# Designing a minibinder against a cyanobacterial DUF5678 protein

The residue to get your bearings from is a tyrosine on one of the target's strands, which lies against the binder's sheet and offers both an aromatic face and a hydroxyl. The target is a DUF5678 domain-containing protein from Cyanophyceae, and the sequence here may be just one domain of it. All the structures and outcomes below come from computation, and none has been measured.

Target sequence: MSKTPSPEESREMLKWLNRNRSMLLDYYKNQYVAYNADKLIAHSENLQEVLELAEASGEIFALYLVPRSVASIQILPIRFLFN

Starting minibinder, 94 residues: SRILELLRELVEAILNRDPSYREKAEELARELERRFGPGRVQISIVVMSPNFIMVNIFKKDNEGDGVAADKDDPRLFENLREVAKRVLGISDDD

Predicted structure:
């Protein structure tokens, strides 16, 4: 993501994810999804492909990896590598 | 609460770029699986910029919730604790 959402935009993104998590679990297991407060922007099993598609949209977006079954914790560094 | 303490420590480590966050994440994952069973809880932590983080907590069959904040937000950890307690159904004494 090349832009940081405002606090208000961030809260709306959290709401979108909560409202739509059931649908994402049904249709996009083990895929990365890029979304914003209004819609799903892109999805793919390949993180780089999702990032490219979401960046091309020009919209602020967040990422979520839809769990396949047992992932308890995910940490997704959009712009930063912890080494 | 062990879970709440581990969650705070994990987020602190991530925000401070402390590589021990991976070990803390593994420990938290084990504690969540011990308390709630495998596959029942997911915590998603997204670093959206150098100083901005989004944390979502999901418990199977329940609504999730989360926080999104700058690392210097004085209410970040208070809000995270409150969200975790509500979503997971735990107290400070658990």
């Amino acid at each position: 993501m090349s832009k940081t959402p405002s606090p208000e935009e961030s809260r709306e993104m959290l709401k979108w994810l909560n409202r739509n998590r059931s649908m994402l679990l049904d249709y996009y297991k083990n895929q990365y999804v890029a979304y914003n407060a209004d819609k799903l922007i892109a999805h793919s099993e390949n993180l780089q492909e999702v990032l490219e598609l979401a960046e091309a949209s020009g919209e602020i977006f967040a990422l979520y990896l839809v769990p396949r079954s047992v992932a308890s914790i995910q940490i997704l560094p959009i712009r930063f590598l912890f080494n | 609460s062990r879970i709440l303490e581990l969650l705070r420590e994990l987020v602190e480590a991530i925000l401070n770029r402390d590589p021990s966050y991976r070990e803390k994440a593994e420990e938290l994952a084990r504690e969540l699986e011990r308390r709630f069973g495998p596959g029942r809880v997911q915590i998603s932590i997204v670093v959206m910029s150098p100083n901005f983080i989004m944390v979502n907590i999901f418990k199977k069959d329940n609504e999730g919730d989360g926080v999104a904040a700058d690392k210097d937000d004085p209410r970040l950890f208070e809000n995270l604790r409150e969200v975790a307690k509500r979503v997971l159904g735990i107290s400070d004494d658990d």

That tyrosine is target Y64, and binder Q42, S44 and F58 gather around it. The binder's first strand pairs with the target, using the backbones of I43, I45 and V47 to hydrogen-bond to those of target S72, Q74, L76 and I78. The binder's first two helices cover target I73, I75 and F82, while its sheet extends toward the target's N-terminal loop and helix.

Each trial modifies the baseline, meaning the best design so far, and is compared with it.

## Trial 1: K60->E

Binder K60 sits in a loop and has no lasting contact with the target. With glutamate there, predicted affinity increases, and K60->E joins the baseline.

E60 only grazes target R21, while binder L32 picks up a contact with target I73. Electrostatics is a plausible explanation, since replacing a positive charge with a negative one near an arginine can help without a close salt bridge.

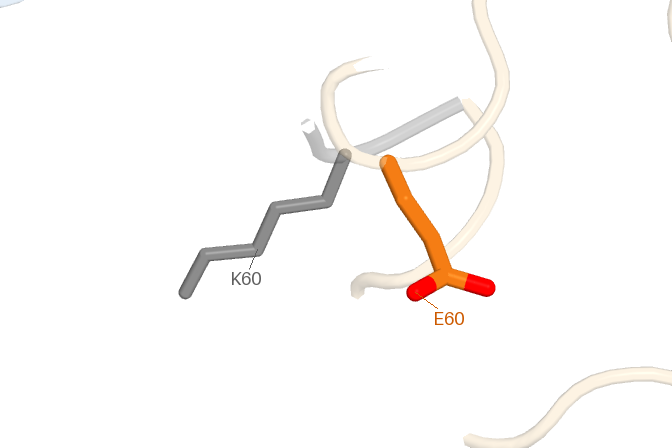
The K60->E site, with the old side chain in gray and the new one in orange; target residues are blue in close-ups, but none is near enough to appear here. Only one of the repeated predictions is pictured each time, with dashes for its possible hydrogen bonds; the text goes by what most predictions agree on, which may be fewer bonds.

## Trial 2: A29->S and M48->I

Binder A29, in the second helix, brushes target S72 and I73, while binder M48, in the first strand, rests against target P5, A62 and I78. Predicted affinity decreases, so neither substitution is kept.

S29 remains marginal, just reaching target A71 and I73, and I48 retains only target P5. Isoleucine probably lacks the reach of methionine's flexible chain, though serine's weaker helix preference could also contribute.

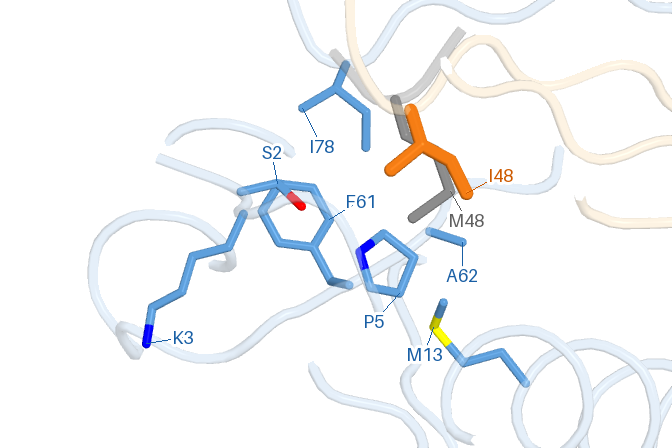
M48->I among target residues including P5, A62 and I78.

## Trial 3: F58->I and N79->W

Binder F58, on the second strand, lies against target L17, N18 and R21. Binder N79, in the third helix, has no regular partner on the target. The pair causes a large decrease in predicted affinity and is dropped.

I58 holds on to target R21 alone. Binder N56 gains contact with target L14 and a hydrogen bond to N18, while binder L32 leaves target I73. Losing the ring's broad coverage of the target helix is a likely cost, but this trial cannot separate it from the effect of W79, which stays off the interface.

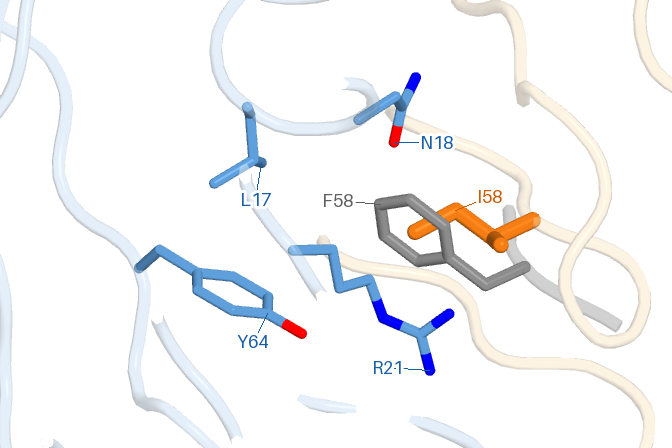
F58->I beside target L17, N18, R21 and Y64.

## Trial 4: R40->V and V46->A

Binder R40 is a loop residue without a stable target contact, whereas V46, on the binder's first strand, nestles among target L63, L76 and I78. The result is a decrease in predicted affinity, and the baseline stands.

V40 finds no partner either, and A46 only skims target L63 and L76. Binder E63 gains a contact with target N18. Alanine probably leaves the hydrophobic patch underfilled and suits a strand less well than valine, although neither substitution is tested alone.

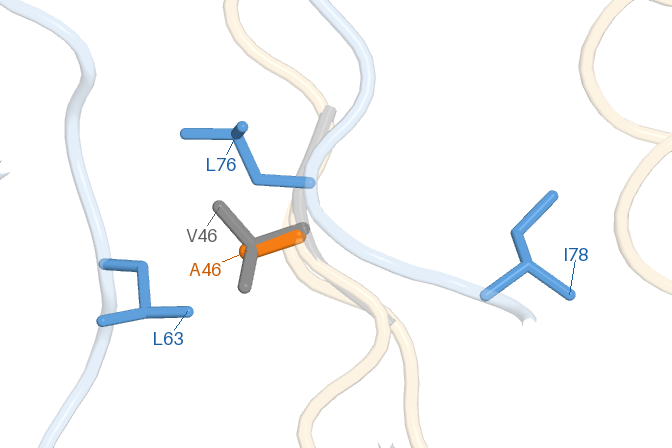
V46->A facing target L63, L76 and I78.

## Trial 5: A29->I

Binder A29, in light contact with target S72 and I73, becomes a larger hydrophobic residue. Predicted affinity is essentially unchanged, and alanine stays.

I29 does sit more firmly against both target residues, and binder Q42 reaches target A71. However, binder L32 loses target I73, so the helix may simply be trading one contact for another.

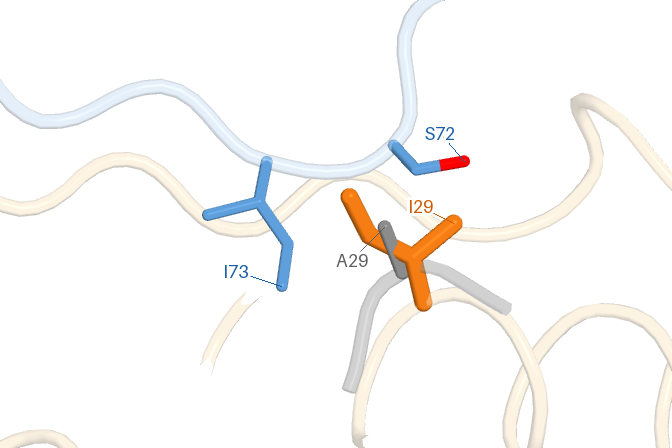
A29->I next to target S72 and I73.

## Trial 6: L32->S

Binder L32, in the second helix, leans on target I73. Putting serine there leaves predicted affinity about where it was, and the substitution is not adopted.

S32 makes no consistent target contact, and binder V46 slips off target L76. The leucine's contact appears dispensable, perhaps because other binder residues also cover target I73.

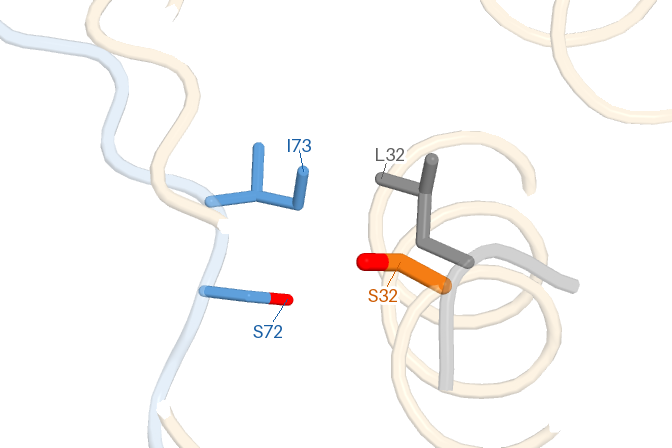
L32->S with target S72 and I73.

## Trial 7: M48->V and P50->Y

Binder M48 spans target P5, A62 and I78, and P50, in the binder loop that follows, meets target F80. Predicted affinity decreases with this pair, so both are discarded.

V48 reaches only target P5, and Y50 has no settled contact despite its size. Binder R17 and Y21 both lose target F82, while binder E63 gains target N18. A shorter side chain at 48 and the loss of proline's rigidity at 50 could each loosen this end of the interface.

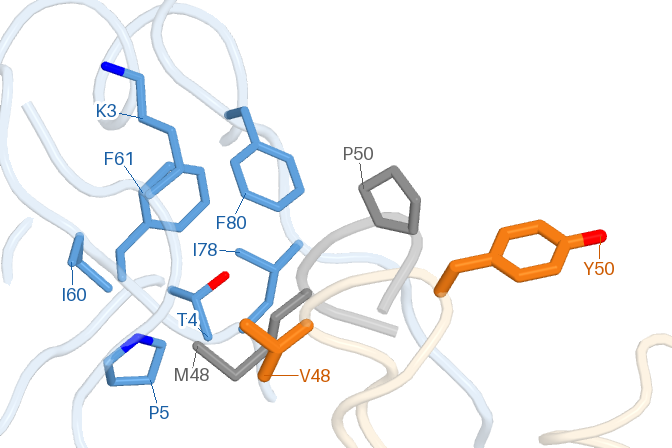
M48->V and P50->Y near target residues including P5, I78 and F80.

## Trial 8: Y21->L and I45->F

Binder Y21, in the second helix, covers target I75 and F82. Binder I45 also touches target I75, and its backbone pairs with target Q74 and L76. There is no appreciable change in predicted affinity, and the baseline is retained.

F45 preserves the backbone hydrogen bonds and contacts both I73 and I75 on the target. L21 hardly reaches target I75, binder R17 loses target F82, and binder L32 loses target I73. Extra bulk on the strand may offset the packing lost from the helices.

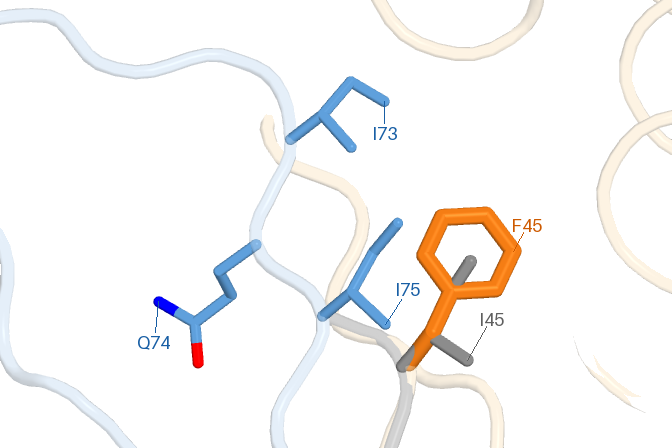
I45->F alongside target I73, Q74 and I75.

## Trial 9: S44->G

Binder S44 lies in the middle of the paired strand, touching target Y64 and Q74 and hydrogen-bonding to the latter. Predicted affinity decreases sharply with glycine, so serine stays.

This variant cannot be placed reliably on the target, which leaves no new contacts to interpret. Glycine removes the side-chain hydrogen bond and makes the backbone more flexible, and either effect could undermine the strand pairing.

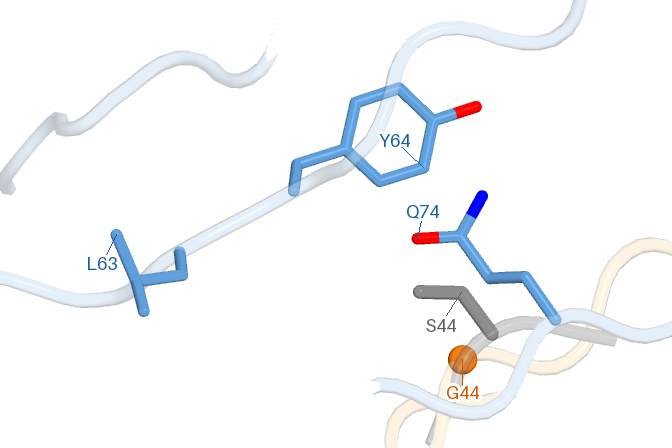
S44->G with target L63, Y64 and Q74.

## Trial 10: M48->T

Here binder M48, which contacts target P5, A62 and I78, is replaced on its own. Threonine decreases predicted affinity and is not carried forward.

T48 keeps only target P5. Binder V46 also loses target I78 and binder R17 loses target F82, while binder M54 and E63 gain target S10 and N18, respectively. Isoleucine, valine and threonine all show the same narrowed contact at 48, which suggests that short, beta-branched side chains cannot bridge from target P5 to I78.

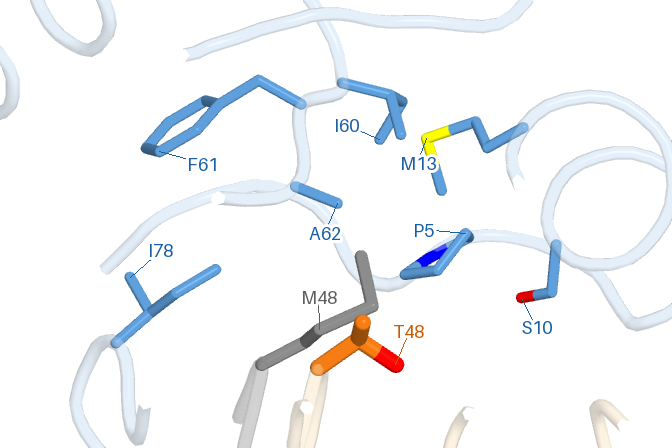
M48->T surrounded by target residues including P5, M13, A62 and I78.

## Trial 11: F58->I

Binder F58, lying across target L17, N18 and R21, becomes isoleucine with binder N79 left intact. Predicted affinity decreases, and the baseline keeps its phenylalanine.

Again I58 touches only target R21. Binder Q42 loses its hydrogen bond to that arginine, and binder L32 loses target I73. The flat ring probably covers the helix better than a compact aliphatic group can. The steeper fall in trial 3 suggests that N79->W carries an additional cost there, one the contacts do not explain.

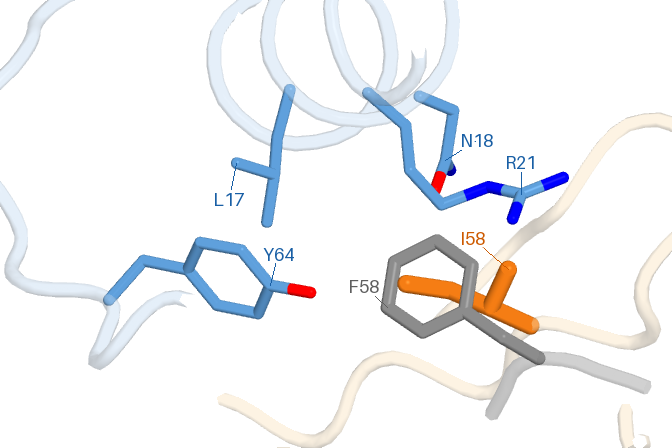
The single substitution F58->I against target L17, N18, R21 and Y64.

## Trial 12: L32->M

Methionine replaces binder L32, a neighbor of target I73. Predicted affinity holds roughly level, so leucine remains.

M32 contacts target S72 as well as I73. Since neither serine nor methionine makes much difference, this position seems to contribute little.

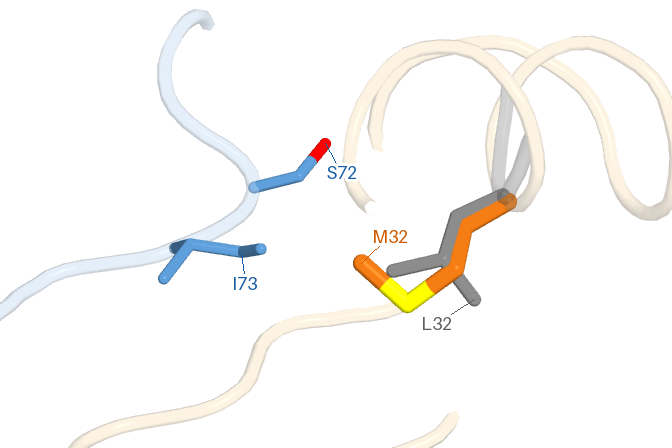
L32->M beside target S72 and I73.

## Trial 13: F58->Y

This substitution adds a hydroxyl to binder F58, whose ring meets target L17, N18 and R21. A large decrease in predicted affinity follows, and tyrosine is rejected.

Y58 hydrogen-bonds to target N18 and stays against R21, but it no longer covers target L17. Binder Q42 also loses both its hydrogen bond and its packing with target Y64. Accommodating the hydroxyl may shift the ring and its neighbors, so that the new hydrogen bond costs more than it brings.

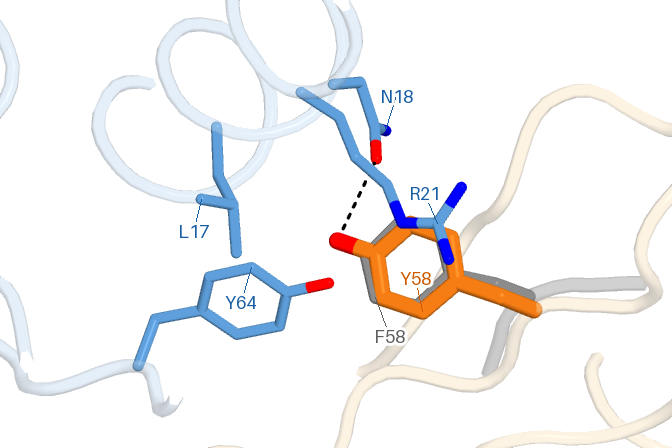
F58->Y with target L17, N18, R21 and Y64.

## Trial 14: S44->E

Binder S44, the partner of target Y64 and Q74, becomes a longer, negatively charged residue. Predicted affinity decreases steeply, leaving the baseline as it is.

No trustworthy bound arrangement emerges, so contacts cannot supply the reason. A reasonable guess is that glutamate is too long for this spot, or that its charge is costly to bury.

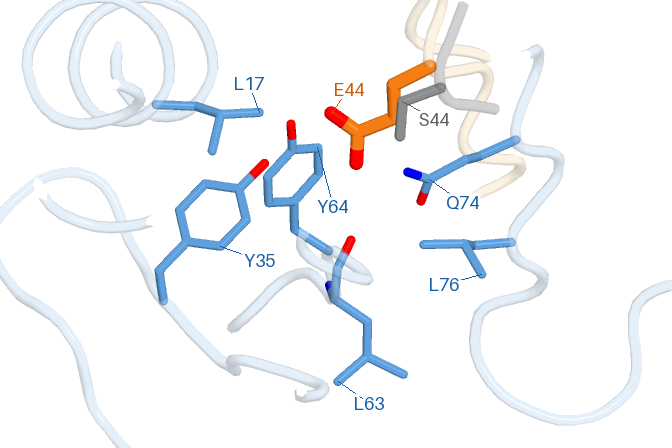
S44->E amid target residues including L63, Y64, Q74 and L76.

## Trial 15: L32->M and F52->R

Binder L32 touches target I73, and F52, on the binder's second strand, lies against target T4 and P5. Together the substitutions decrease predicted affinity, and neither is kept.

M32 again meets target S72 and I73. R52 hydrogen-bonds to the backbone of target P5 and rests on P7. Binder N56 and E63 gain target L14 and N18, respectively, while binder V46 loses target L76. Because L32->M alone is neutral, F52->R is the likely cause. Aromatic rings stack well on proline, and a hydrogen bond that competes with water may be a poor replacement.

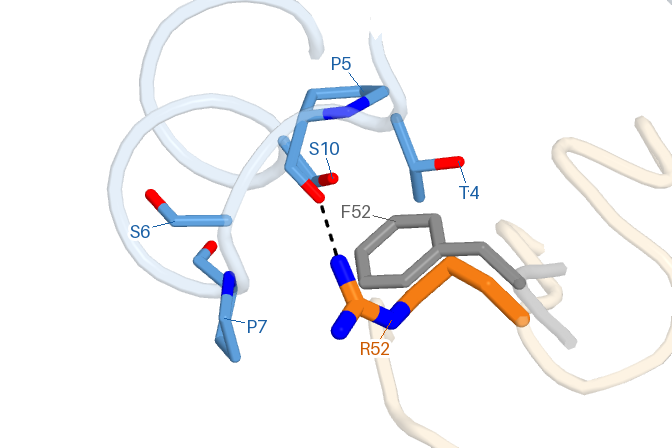
F52->R near target T4, P5, S6, P7 and S10.

## Trial 16: D65->E

Binder D65, on the third strand, has no persistent target contact. Lengthening it to glutamate increases predicted affinity, so D65->E joins K60->E in the baseline.

E65 just brushes target L14. Binder N56 gains that leucine as binder M54 loses it, binder E63 gains target N18, and binder Q42 loses its hydrogen bond to target R21. Glutamate's better fit to strand geometry may help. The contacts give no clear explanation, since the same gains appear in trial 15.

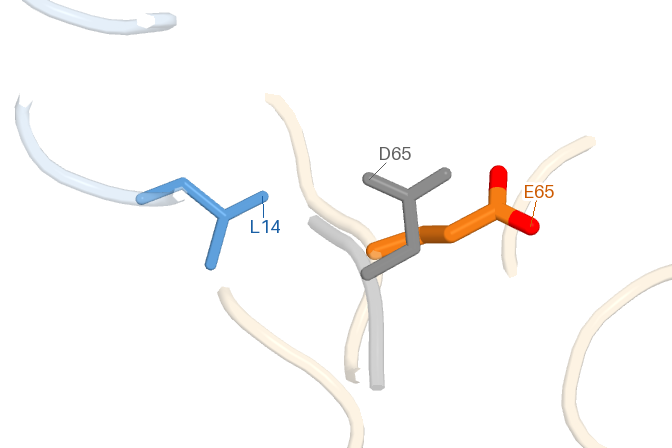
D65->E next to target L14.

## Trial 17: R40->Q and S44->N

Binder R40 has no stable target partner, while binder S44 sits against target Y64 and hydrogen-bonds to Q74. Predicted affinity increases, and both substitutions are kept.

Q40 remains out of contact. N44 preserves serine's interactions and adds a hydrogen bond to the backbone of target L63. Binder I43 gains target I73, while binder R17, V46 and M48 lose target F82, L76 and A62, respectively. Asparagine's compact, neutral amide plausibly suits a site where glycine and glutamate fare badly, but its effect is not separated from that of R40->Q.

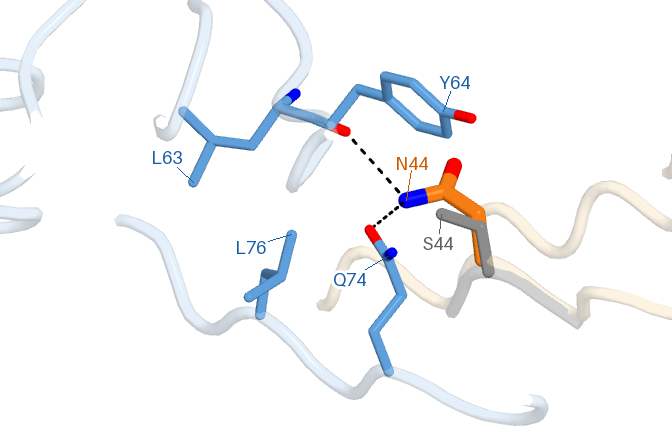
S44->N with target L63, Y64, Q74 and L76.

## The resulting design

The best design comes from trial 17 and carries R40->Q, S44->N, K60->E and D65->E. Its predicted affinity is much higher than that of the starting design, and its interface is modelled with confidence.

Final sequence: SRILELLRELVEAILNRDPSYREKAEELARELERRFGPGQVQINIVVMSPNFIMVNIFKEDNEGEGVAADKDDPRLFENLREVAKRVLGISDDD

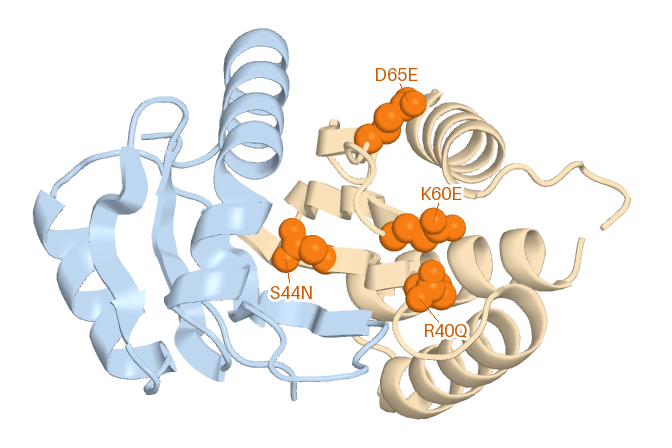
The whole final complex, with the target in pale blue, the binder in pale orange and the side chains that differ from the start as orange spheres.

## What this target wants from a binder

The predictions favor a binder strand whose positions 43, 45 and 47 pair with the target backbone from S72 to I78. Binder position 44 does best with a compact, uncharged hydrogen-bonding side chain beside target Y64 and Q74. Serine serves and asparagine appears in the best design, whereas glycine and glutamate are strongly disfavored.

Around that strand, hydrophobic shape matters. The models prefer binder F58 against target L17 and R21, and a long, flexible M48 between target P5 and I78. Evidence from paired substitutions also supports binder F52 on target T4 and P5, and binder V46 by target L63 and I78. Avoid isoleucine or tyrosine at 58 and beta-branched residues at 48, and probably arginine at 52 and alanine at 46.

At the rim, the predictions favor glutamate at binder positions 60 and 65, near target R21 and L14. Binder positions 29 and 32 look tolerant, but adding contact with target S72 and I73 there brings no gain in predicted affinity.